# Shaping a minibinder for a cyanobacterial pentapeptide repeat protein

The target was a pentapeptide repeat-containing protein from Aerosakkonema funiforme, possibly a single domain of it. The binding site lay mostly on helices near its N-terminus, ahead of the repeats.

Target sequence: MEALSYGEAGFDVLIRALDDPVPQVRDTACLLLQSRIAKITVLKKGVGIWNKWRASTIRLEGINVDLSSVNLSEFDLSGFNLSNANLIGANLSGANLSGANLSGANLSEANLTDADLTNANLTAACLWKAELYGAKLRQGTVLQQTTMPDGKVI

The starting 89-residue minibinder: MEENKEKISKKEFEEEMKLIGSLLRRLFGDDEDDEEKKEFFFEALKEMAEEIANFFRKNSRDGEADEDEVGEFIMEALGDFVRKLRERQ

The two are predicted to dock like this:
């Protein structure tokens, strides 16, 4: 058996299981992708797979999207559902977050230097002490109930 | 696009394994009435955990391992577990 040569196959099994007709299989796959290492792997596969996992999480309690201190500089995160994610101290410098859903996300102390937040949803997000130099925050960006870097809530 | 080249320490790895174990206990510990099925999945979980732990030990240096390599192995092991779960259905 050449199972180790199928590392991508294991990932494919988990992603397909998110749509399995058997609820136990679906819930198992959804919960197992919550592990920190699995989340990073899913994120690197792109918006489609990430958002598929996020959609599957609505059926489960206790899902934790912890991306604190992760280096995501210059990543293409356009359209990602990052709602309620823990992004404390994450490096998002130069990242493309256009159209991303960051509602309720904790971006305290995150580096958003030169990030593209055009059309991003930052409703109820926390940017306390985040670095925003050069970030695009104007076109279509939703800033409602958002904690700004100086602590002021808009 | 640059990949994340983070390392994972032995302590972080152990916390990850505890998280995986706790998630699986939630799925099989409280609501499963079929004792034979429960035993099957707990034995499969133990085997998976041993395989992942052995991989980490063999591939760590100074108590740290490459996060991408450990992640790839964990994803394969989790996939095998889900395959066993699917076959049992």
């Amino acid at each position: 058996m050449e199972a180790l040569s199928y590392g991508e196959a294991g990932f494919d099994v988990l992603i397909r299981a998110l749509d399995d007709p058997v609820p136990q299989v679906r819930d198992t796959a959804c919960l197992l992708l919550q592990s920190r290492i699995a989340k990073i792997t899913v994120l690197k596969k792109g918006v489609g797979i990430w958002n598929k996992w996020r959609a599957s999480t609505i059926r489960l309690e206790g899902i934790n999207v912890d991306l604190s201190s992760v280096n995501l500089s210059e990543f293409d995160l356009s359209g990602f559902n990052l709602s309620n994610a823990n992004l404390i101290g994450a490096n998002l410098s130069g990242a493309n977050l256009s159209g991303a859903n960051l509602s309720g996300a904790n971006l305290s102390e995150a580096n958003l230097t030169d990030a593209d937040l055009t059309n991003a949803n930052l409703t109820a997000a926390c940017l306390w002490k985040a670095e925003l130099y050069g970030a695009k925050l104007r076109q279509g960006t939703v800033l409602q109930q958002t904690t700004m870097p100086d602590g002021k809530v808009i | 696009m640059e990949e994340n080249k983070e390392k994972i320490s032995k302590k972080e790895f152990e916390e990850e394994m505890k998280l995986i174990g706790s998630l699986l206990r939630r799925l099989f510990g409280d609501d499963e009435d079929d004792e034979e099925k429960k035993e099957f999945f707990f034995e499969a979980l133990k085997e998976m955990a041993e395989e992942i732990a052995n991989f980490f030990r063999k591939n760590s240096r100074d108590g740290e391992a490459d996060e991408d390599e450990v992640g790839e192995f964990i994803m394969e092991a989790l996939g095998d577990f889900v395959r066993k779960l699917r076959e049992r259905q």

Every structure here was computed, and every verdict on binding came from a prediction about the interface rather than a measurement. Each variant was compared with its parent, the best design up to that point. Mutations always refer to the binder, whose first and third helices formed most of the interface.

## The two contact helices

The first variant was N4W+V82R. Loop residue N4 grazed target K44 and N71, while V82 in helix 3 rested against target V13 and L14. The target was predicted to be bound worse than by the parent, which stayed. No reliable pose emerged. Arginine may have suited that nonpolar patch poorly, though the tryptophan could also have been responsible.

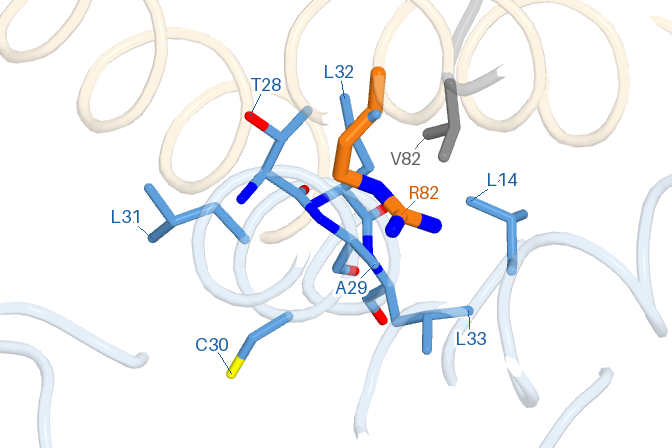
V82R overlaid on the parent's pose near target L14, A29 and L32, with the old side chain gray, the new one orange and target residues blue. Only one of the repeated predictions is pictured each time, with dashes for its possible hydrogen bonds; a bond that most other predictions lack is treated as absent in the text.

L19E changed a helix 1 leucine lying against target S35. The predicted hold loosened, and the mutation was dropped. With no trustworthy placement for the binder, the reason remained unclear.

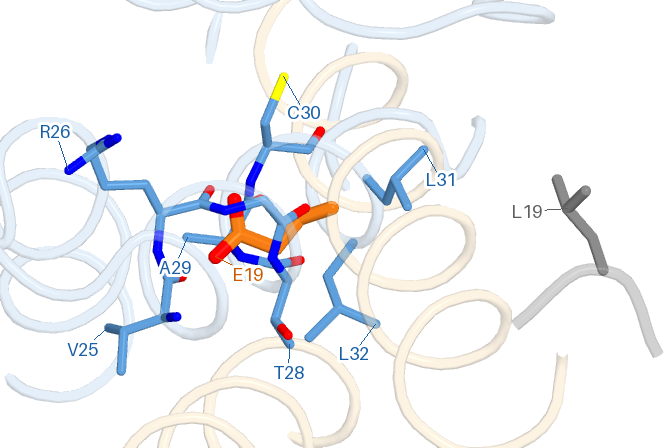
L19E overlaid on the parent's pose, with target T28, L31 and L32.

In the parent of F28R+K37L+L78Y+R83Q, F28 and K37 met target Q24, the lysine through a hydrogen bond. L78 sat against target L14 and L32, and R83 brushed V13. The modelled complex was less stable and had no dependable pose. Tyrosine might have crowded the target leucines, but no mutation could be singled out.

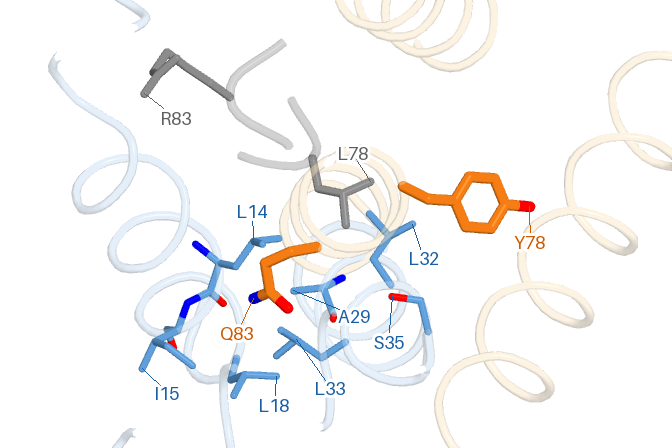
L78Y and R83Q overlaid on the parent's pose, with target L14, A29 and L32.

E16K+L24A+E32R+F81L replaced a glutamate that hydrogen-bonded to target S35 and the backbone of R36 and I37. L24 touched target L32, E32 skimmed Q24, and F81 leaned on T28. The binder was expected to hold on more loosely, and its position became uncertain. Lysine cannot accept hydrogen bonds as glutamate does, making E16K a plausible suspect.

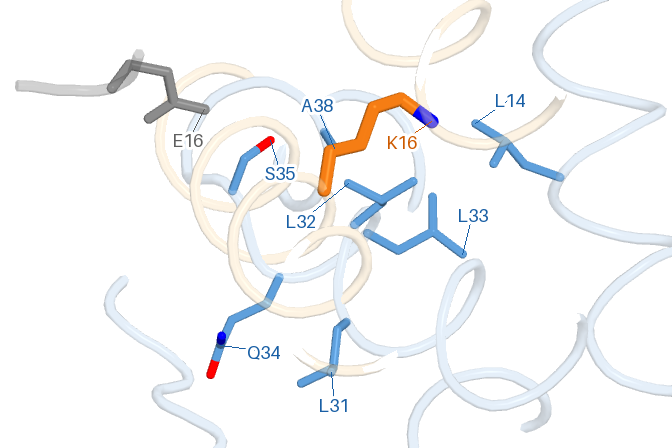
E16K overlaid on the parent's pose, with target Q34, S35 and A38.

G71I+G79Q enlarged two helix 3 glycines, G71 just reaching target I37 and G79 lying near G10, V13 and L14. Per the model, this probably impaired recognition, so the parent remained. No clear pose was found. Perhaps the helix approached too closely to leave room for one or both side chains.

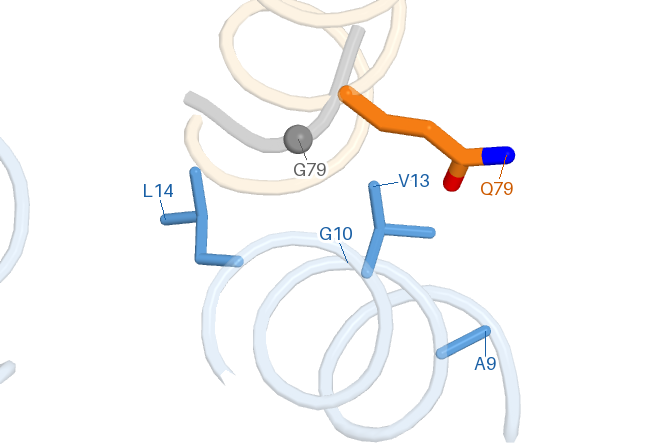
G79Q beside target G10, V13 and L14.

## Helix 3 and the nonpolar face

E67L+E76D altered two glutamates, E67 at the fringe of target I37 and I40, and E76 against target L4. Predicted binding was far better, and this became the parent. L67 settled onto target I37, and D76 hydrogen-bonded to the backbone of F11. Leucine plausibly made a better neighbor for isoleucine, and short aspartates often cap the start of a helix, but their contributions were not separated.

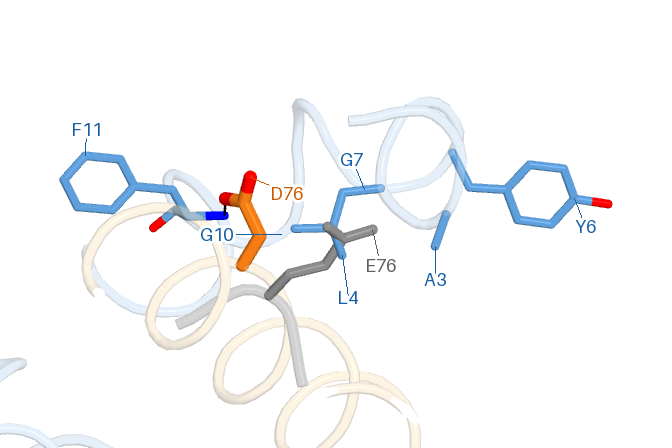
E76D with target L4, G10 and F11.

L78M changed the leucine facing target L14 and L32. The predicted hold tightened, and M78 was carried forward. It kept both neighbors and also reached target A38, suggesting that a longer, flexible side chain filled this hollow more completely.

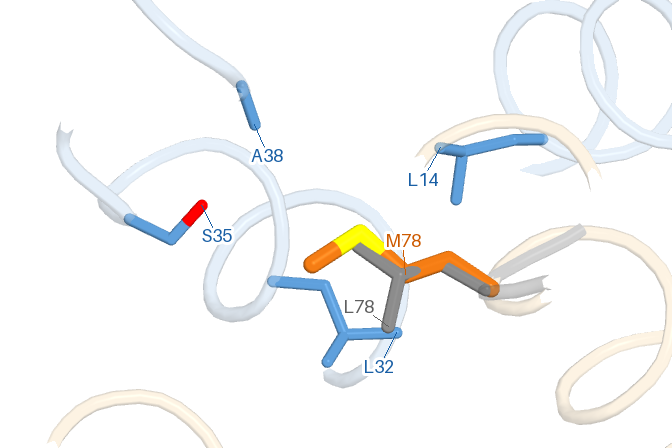
L78M among target L14, L32 and A38.

## Around target Q24 and T28

E16A+L27Q+K37G+R86M touched several regions. E16 bonded to target S35 through I37, L27 covered T28 and L31, K37 now only grazed Q24, and R86 formed a salt bridge with D20. The computed complex was far less stable, without a credible pose. Stripping polar anchors while making a nonpolar contact polar was probably too much.

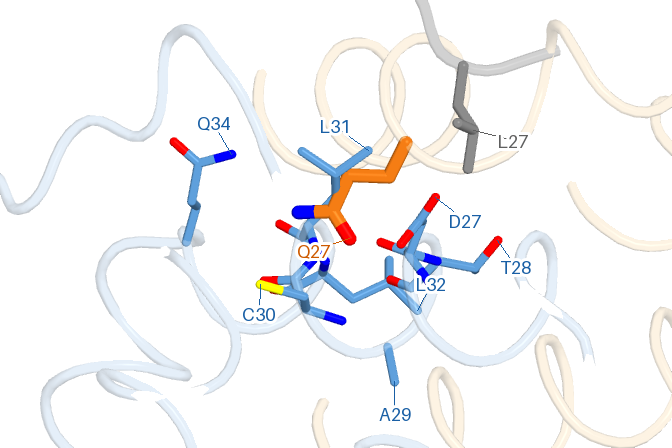
L27Q overlaid on the parent's pose, with target T28, L31 and L32.

K37F alone replaced that helix 2 lysine at the edge of target Q24. The binder was predicted to hold about as tightly, so the parent stayed. The ring lay against Q24, while contacts elsewhere came and went, apparently with little net benefit.

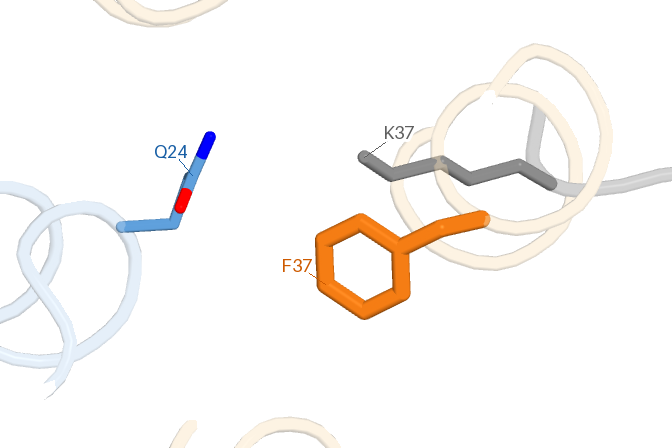
K37F beside target Q24.

Next came L24F+E72R+R86N+Q89R. L24 touched target L32, E72 and R86 made salt bridges with K45 and D20 respectively, and Q89 met V22 and hydrogen-bonded to Q24. Modelled recognition was badly impaired, and the binder could not be placed reliably. Lost charge pairing may have contributed, as may the bulkier phenylalanine.

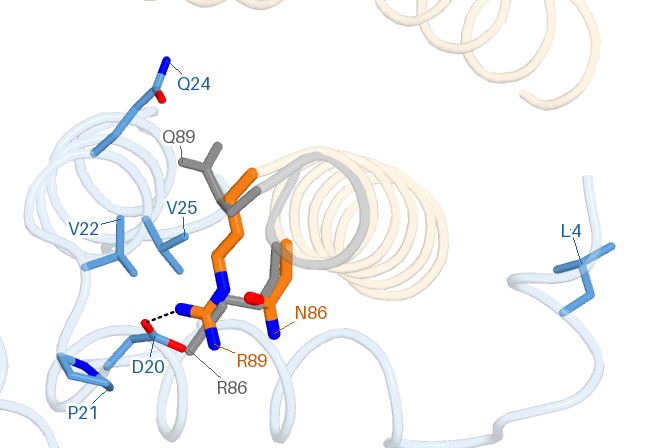
Q89R and R86N with target D20, V22 and Q24.

F81V shrank the helix 3 ring resting on target T28. The target was predicted to be bound about as well, and the parent was retained. V81 made no lasting contact, while binder V82 picked up target A29. The ring seemed dispensable here.

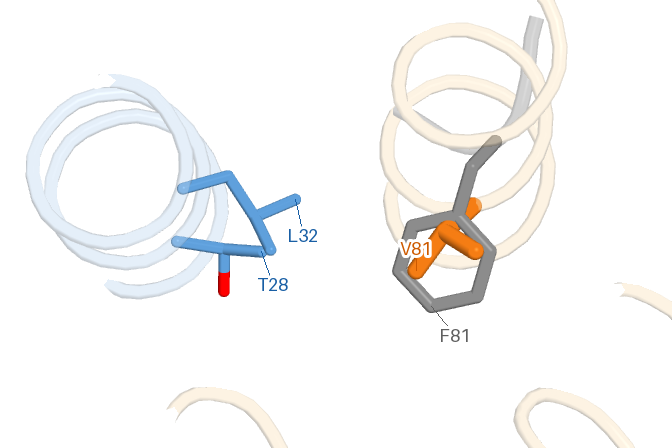
F81V with target T28 and L32.

E3D+K37E changed a loop residue with no consistent target contact and reversed the charge near target Q24. The predicted hold was essentially unchanged, and neither was kept. D3 stayed clear and E37 only brushed Q24, again suggesting that position 37 mattered little.

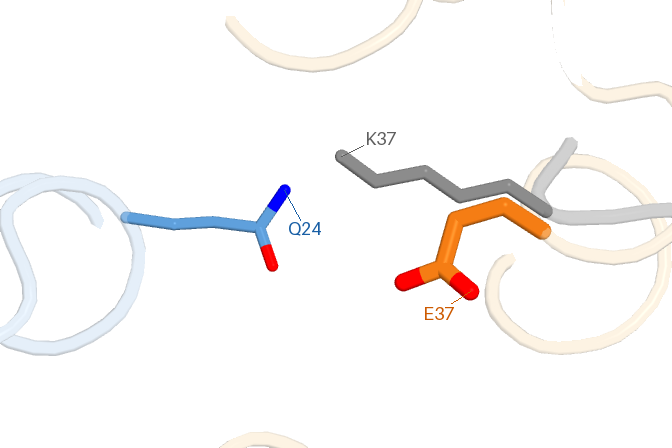
K37E beside target Q24.

## Target S35 and the neighboring surface

I8V+L19E trimmed a strand residue touching target I37 and revisited the leucine against S35. The modelled complex was more stable, making this the new parent. V8 still met I37, and E19 added a hydrogen bond to the backbone of target R36, while binder E16 gained one to A38.

That extra bonding may have helped. Yet L19E alone had lost in the starting design, so any benefit apparently depended on I8V or the helix 3 mutations adopted since.

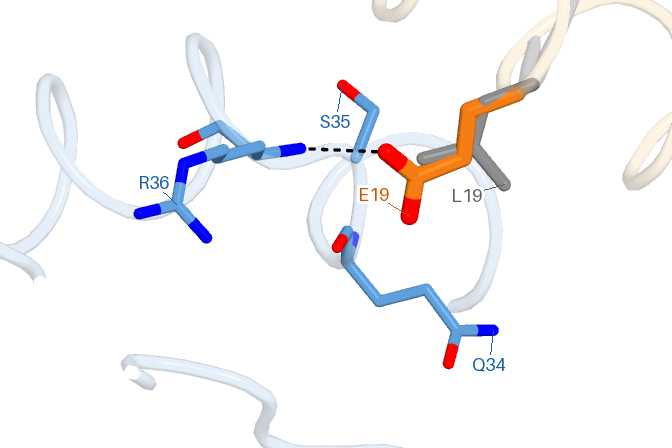
L19E with target Q34, S35 and R36.

R26E+M78G replaced an arginine skimming target G62 and the methionine among L14, L32 and A38. The binder was expected to hold far more loosely. E26 had no persistent contact, G78 scarcely reached the leucines, and binder E16 lost backbone bonds. Emptying the hollow was the likelier cause, though it was not tested alone.

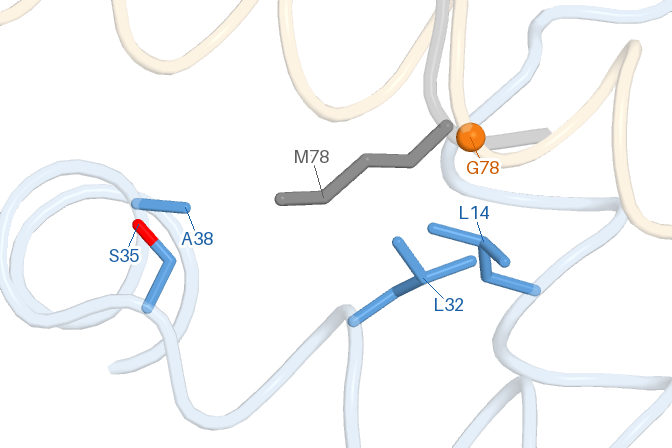
M78G with target L14, L32 and A38.

E16H+E19A removed both glutamates gripping the target stretch from S35 to A38. Per the model, recognition probably suffered greatly, and no convincing pose remained. Backbone NH groups near a helix's start welcome carboxylates, a role that histidine and alanine presumably could not fill.

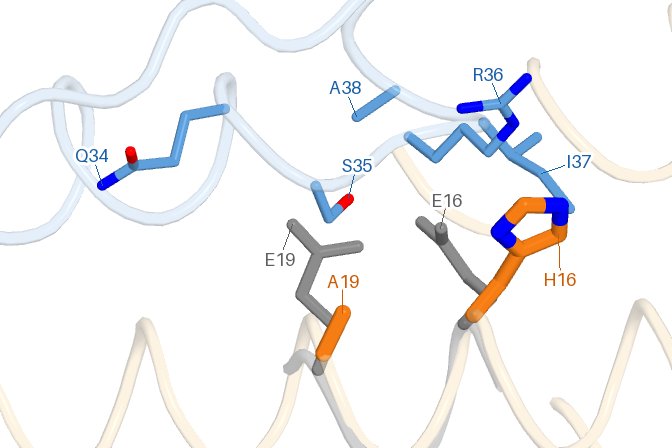
E16H and E19A overlaid on the parent's pose, with target S35, R36, I37 and A38.

## The rim, from target G10 to K45

In the parent of E19L+R26F+D76I+Q89S, E19 bonded to the target backbone at R36, and D76 at G10 and F11. R26 lay near target G62, and Q89 met V22 and Q24. Predicted binding was far worse. L19 touched target Q34 and S35, F26 found D27 and L31, I76 reached Y6 and G7, and S89 made only glancing contact. The new packing apparently could not repay the lost hydrogen bonds.

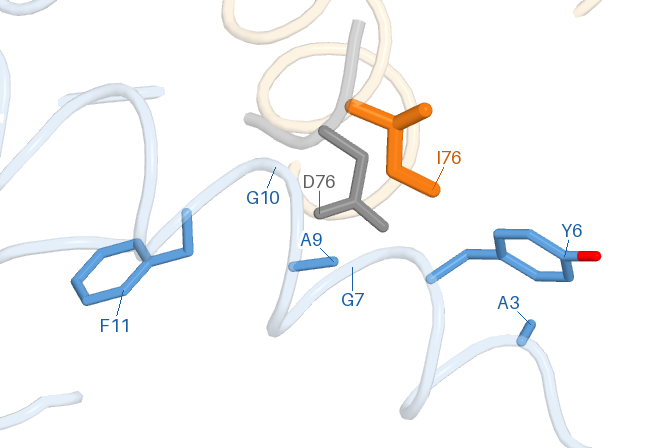
D76I with target Y6, G7, G10 and F11.

E6R+E19G+I20A+E72K involved E6 near target N71, E19 at S35 and R36, I20 grazing L32 and S35, and E72 paired with K45. The predicted hold loosened sharply. The binder shifted, R6, G19 and A20 lacked stable contacts, and K72 lay against target Y6 and G7. Binder E16 also lost hydrogen bonds. A weakened helix 1 grip and repulsion from target K45 were both possible causes.

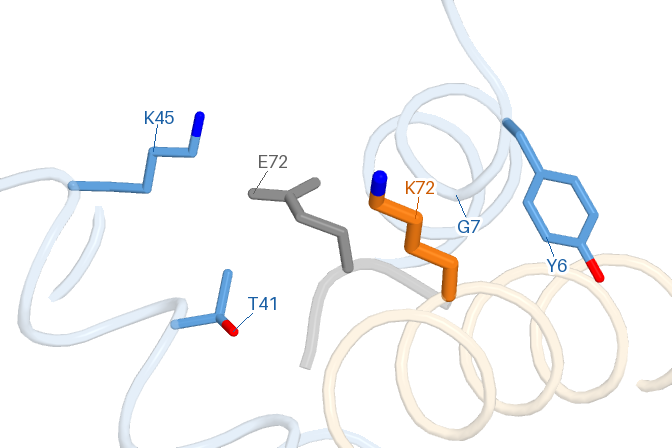
E72K with target Y6, G7 and K45.

D30L+D31L+E72M+M75L changed two helix 1 aspartates without regular target contacts, the glutamate paired with target K45, and a methionine nestled among F11, L14, L33, A38, T41 and V42. The computed complex was more stable, and all four were kept. L30 stayed away and L31 brushed target Q24. M72 lay across target F11, T41 and K45, while L75 kept its predecessor's neighbors except L33. Broader nonpolar coverage may have outweighed the lost salt bridge, though no mutation was isolated.

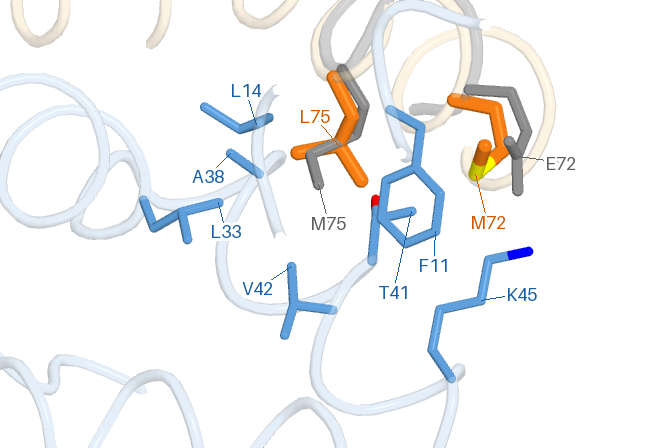
M75L and E72M with target F11, L14, T41 and K45.

## What this target wants

The best design overall carried I8V+L19E+D30L+D31L+E67L+E72M+M75L+E76D+L78M. It was predicted to bind far better than the start, with a confidently modelled interface.

Final sequence: MEENKEKVSKKEFEEEMKEIGSLLRRLFGLLEDDEEKKEFFFEALKEMAEEIANFFRKNSRDGEADLDEVGMFILDAMGDFVRKLRERQ

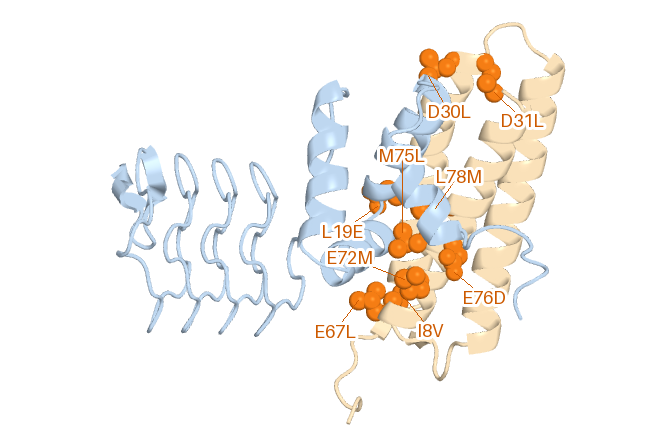
The final complex, with the target pale blue, the binder pale orange and side chains that differ from the start as orange spheres.

The predictions favored a nonpolar center on helix 3. Binder M78 against target L14, L32 and A38 had the clearest individual support. It was joined by L75 and M72 near target F11 and T41, and L67 on I37. From helix 1, L23, L24 and L27 covered the area around target T28, L31 and L32.

Around that center, the favored designs placed acidic side chains against the target's backbone: E16 along R36 to A38, D76 at F11 and, in the later setting, E19 at R36. Binder R86 and D68 supplied salt bridges to target D20 and K44. Position 37 tolerated very different side chains, and position 81 accepted valine.

The predictions argued against replacing E16 or R86, emptying position 78, enlarging G71 and G79, or putting positive charge at 72 or 82. Those warnings all came from combined mutations, so each marks a suspect rather than an isolated cause.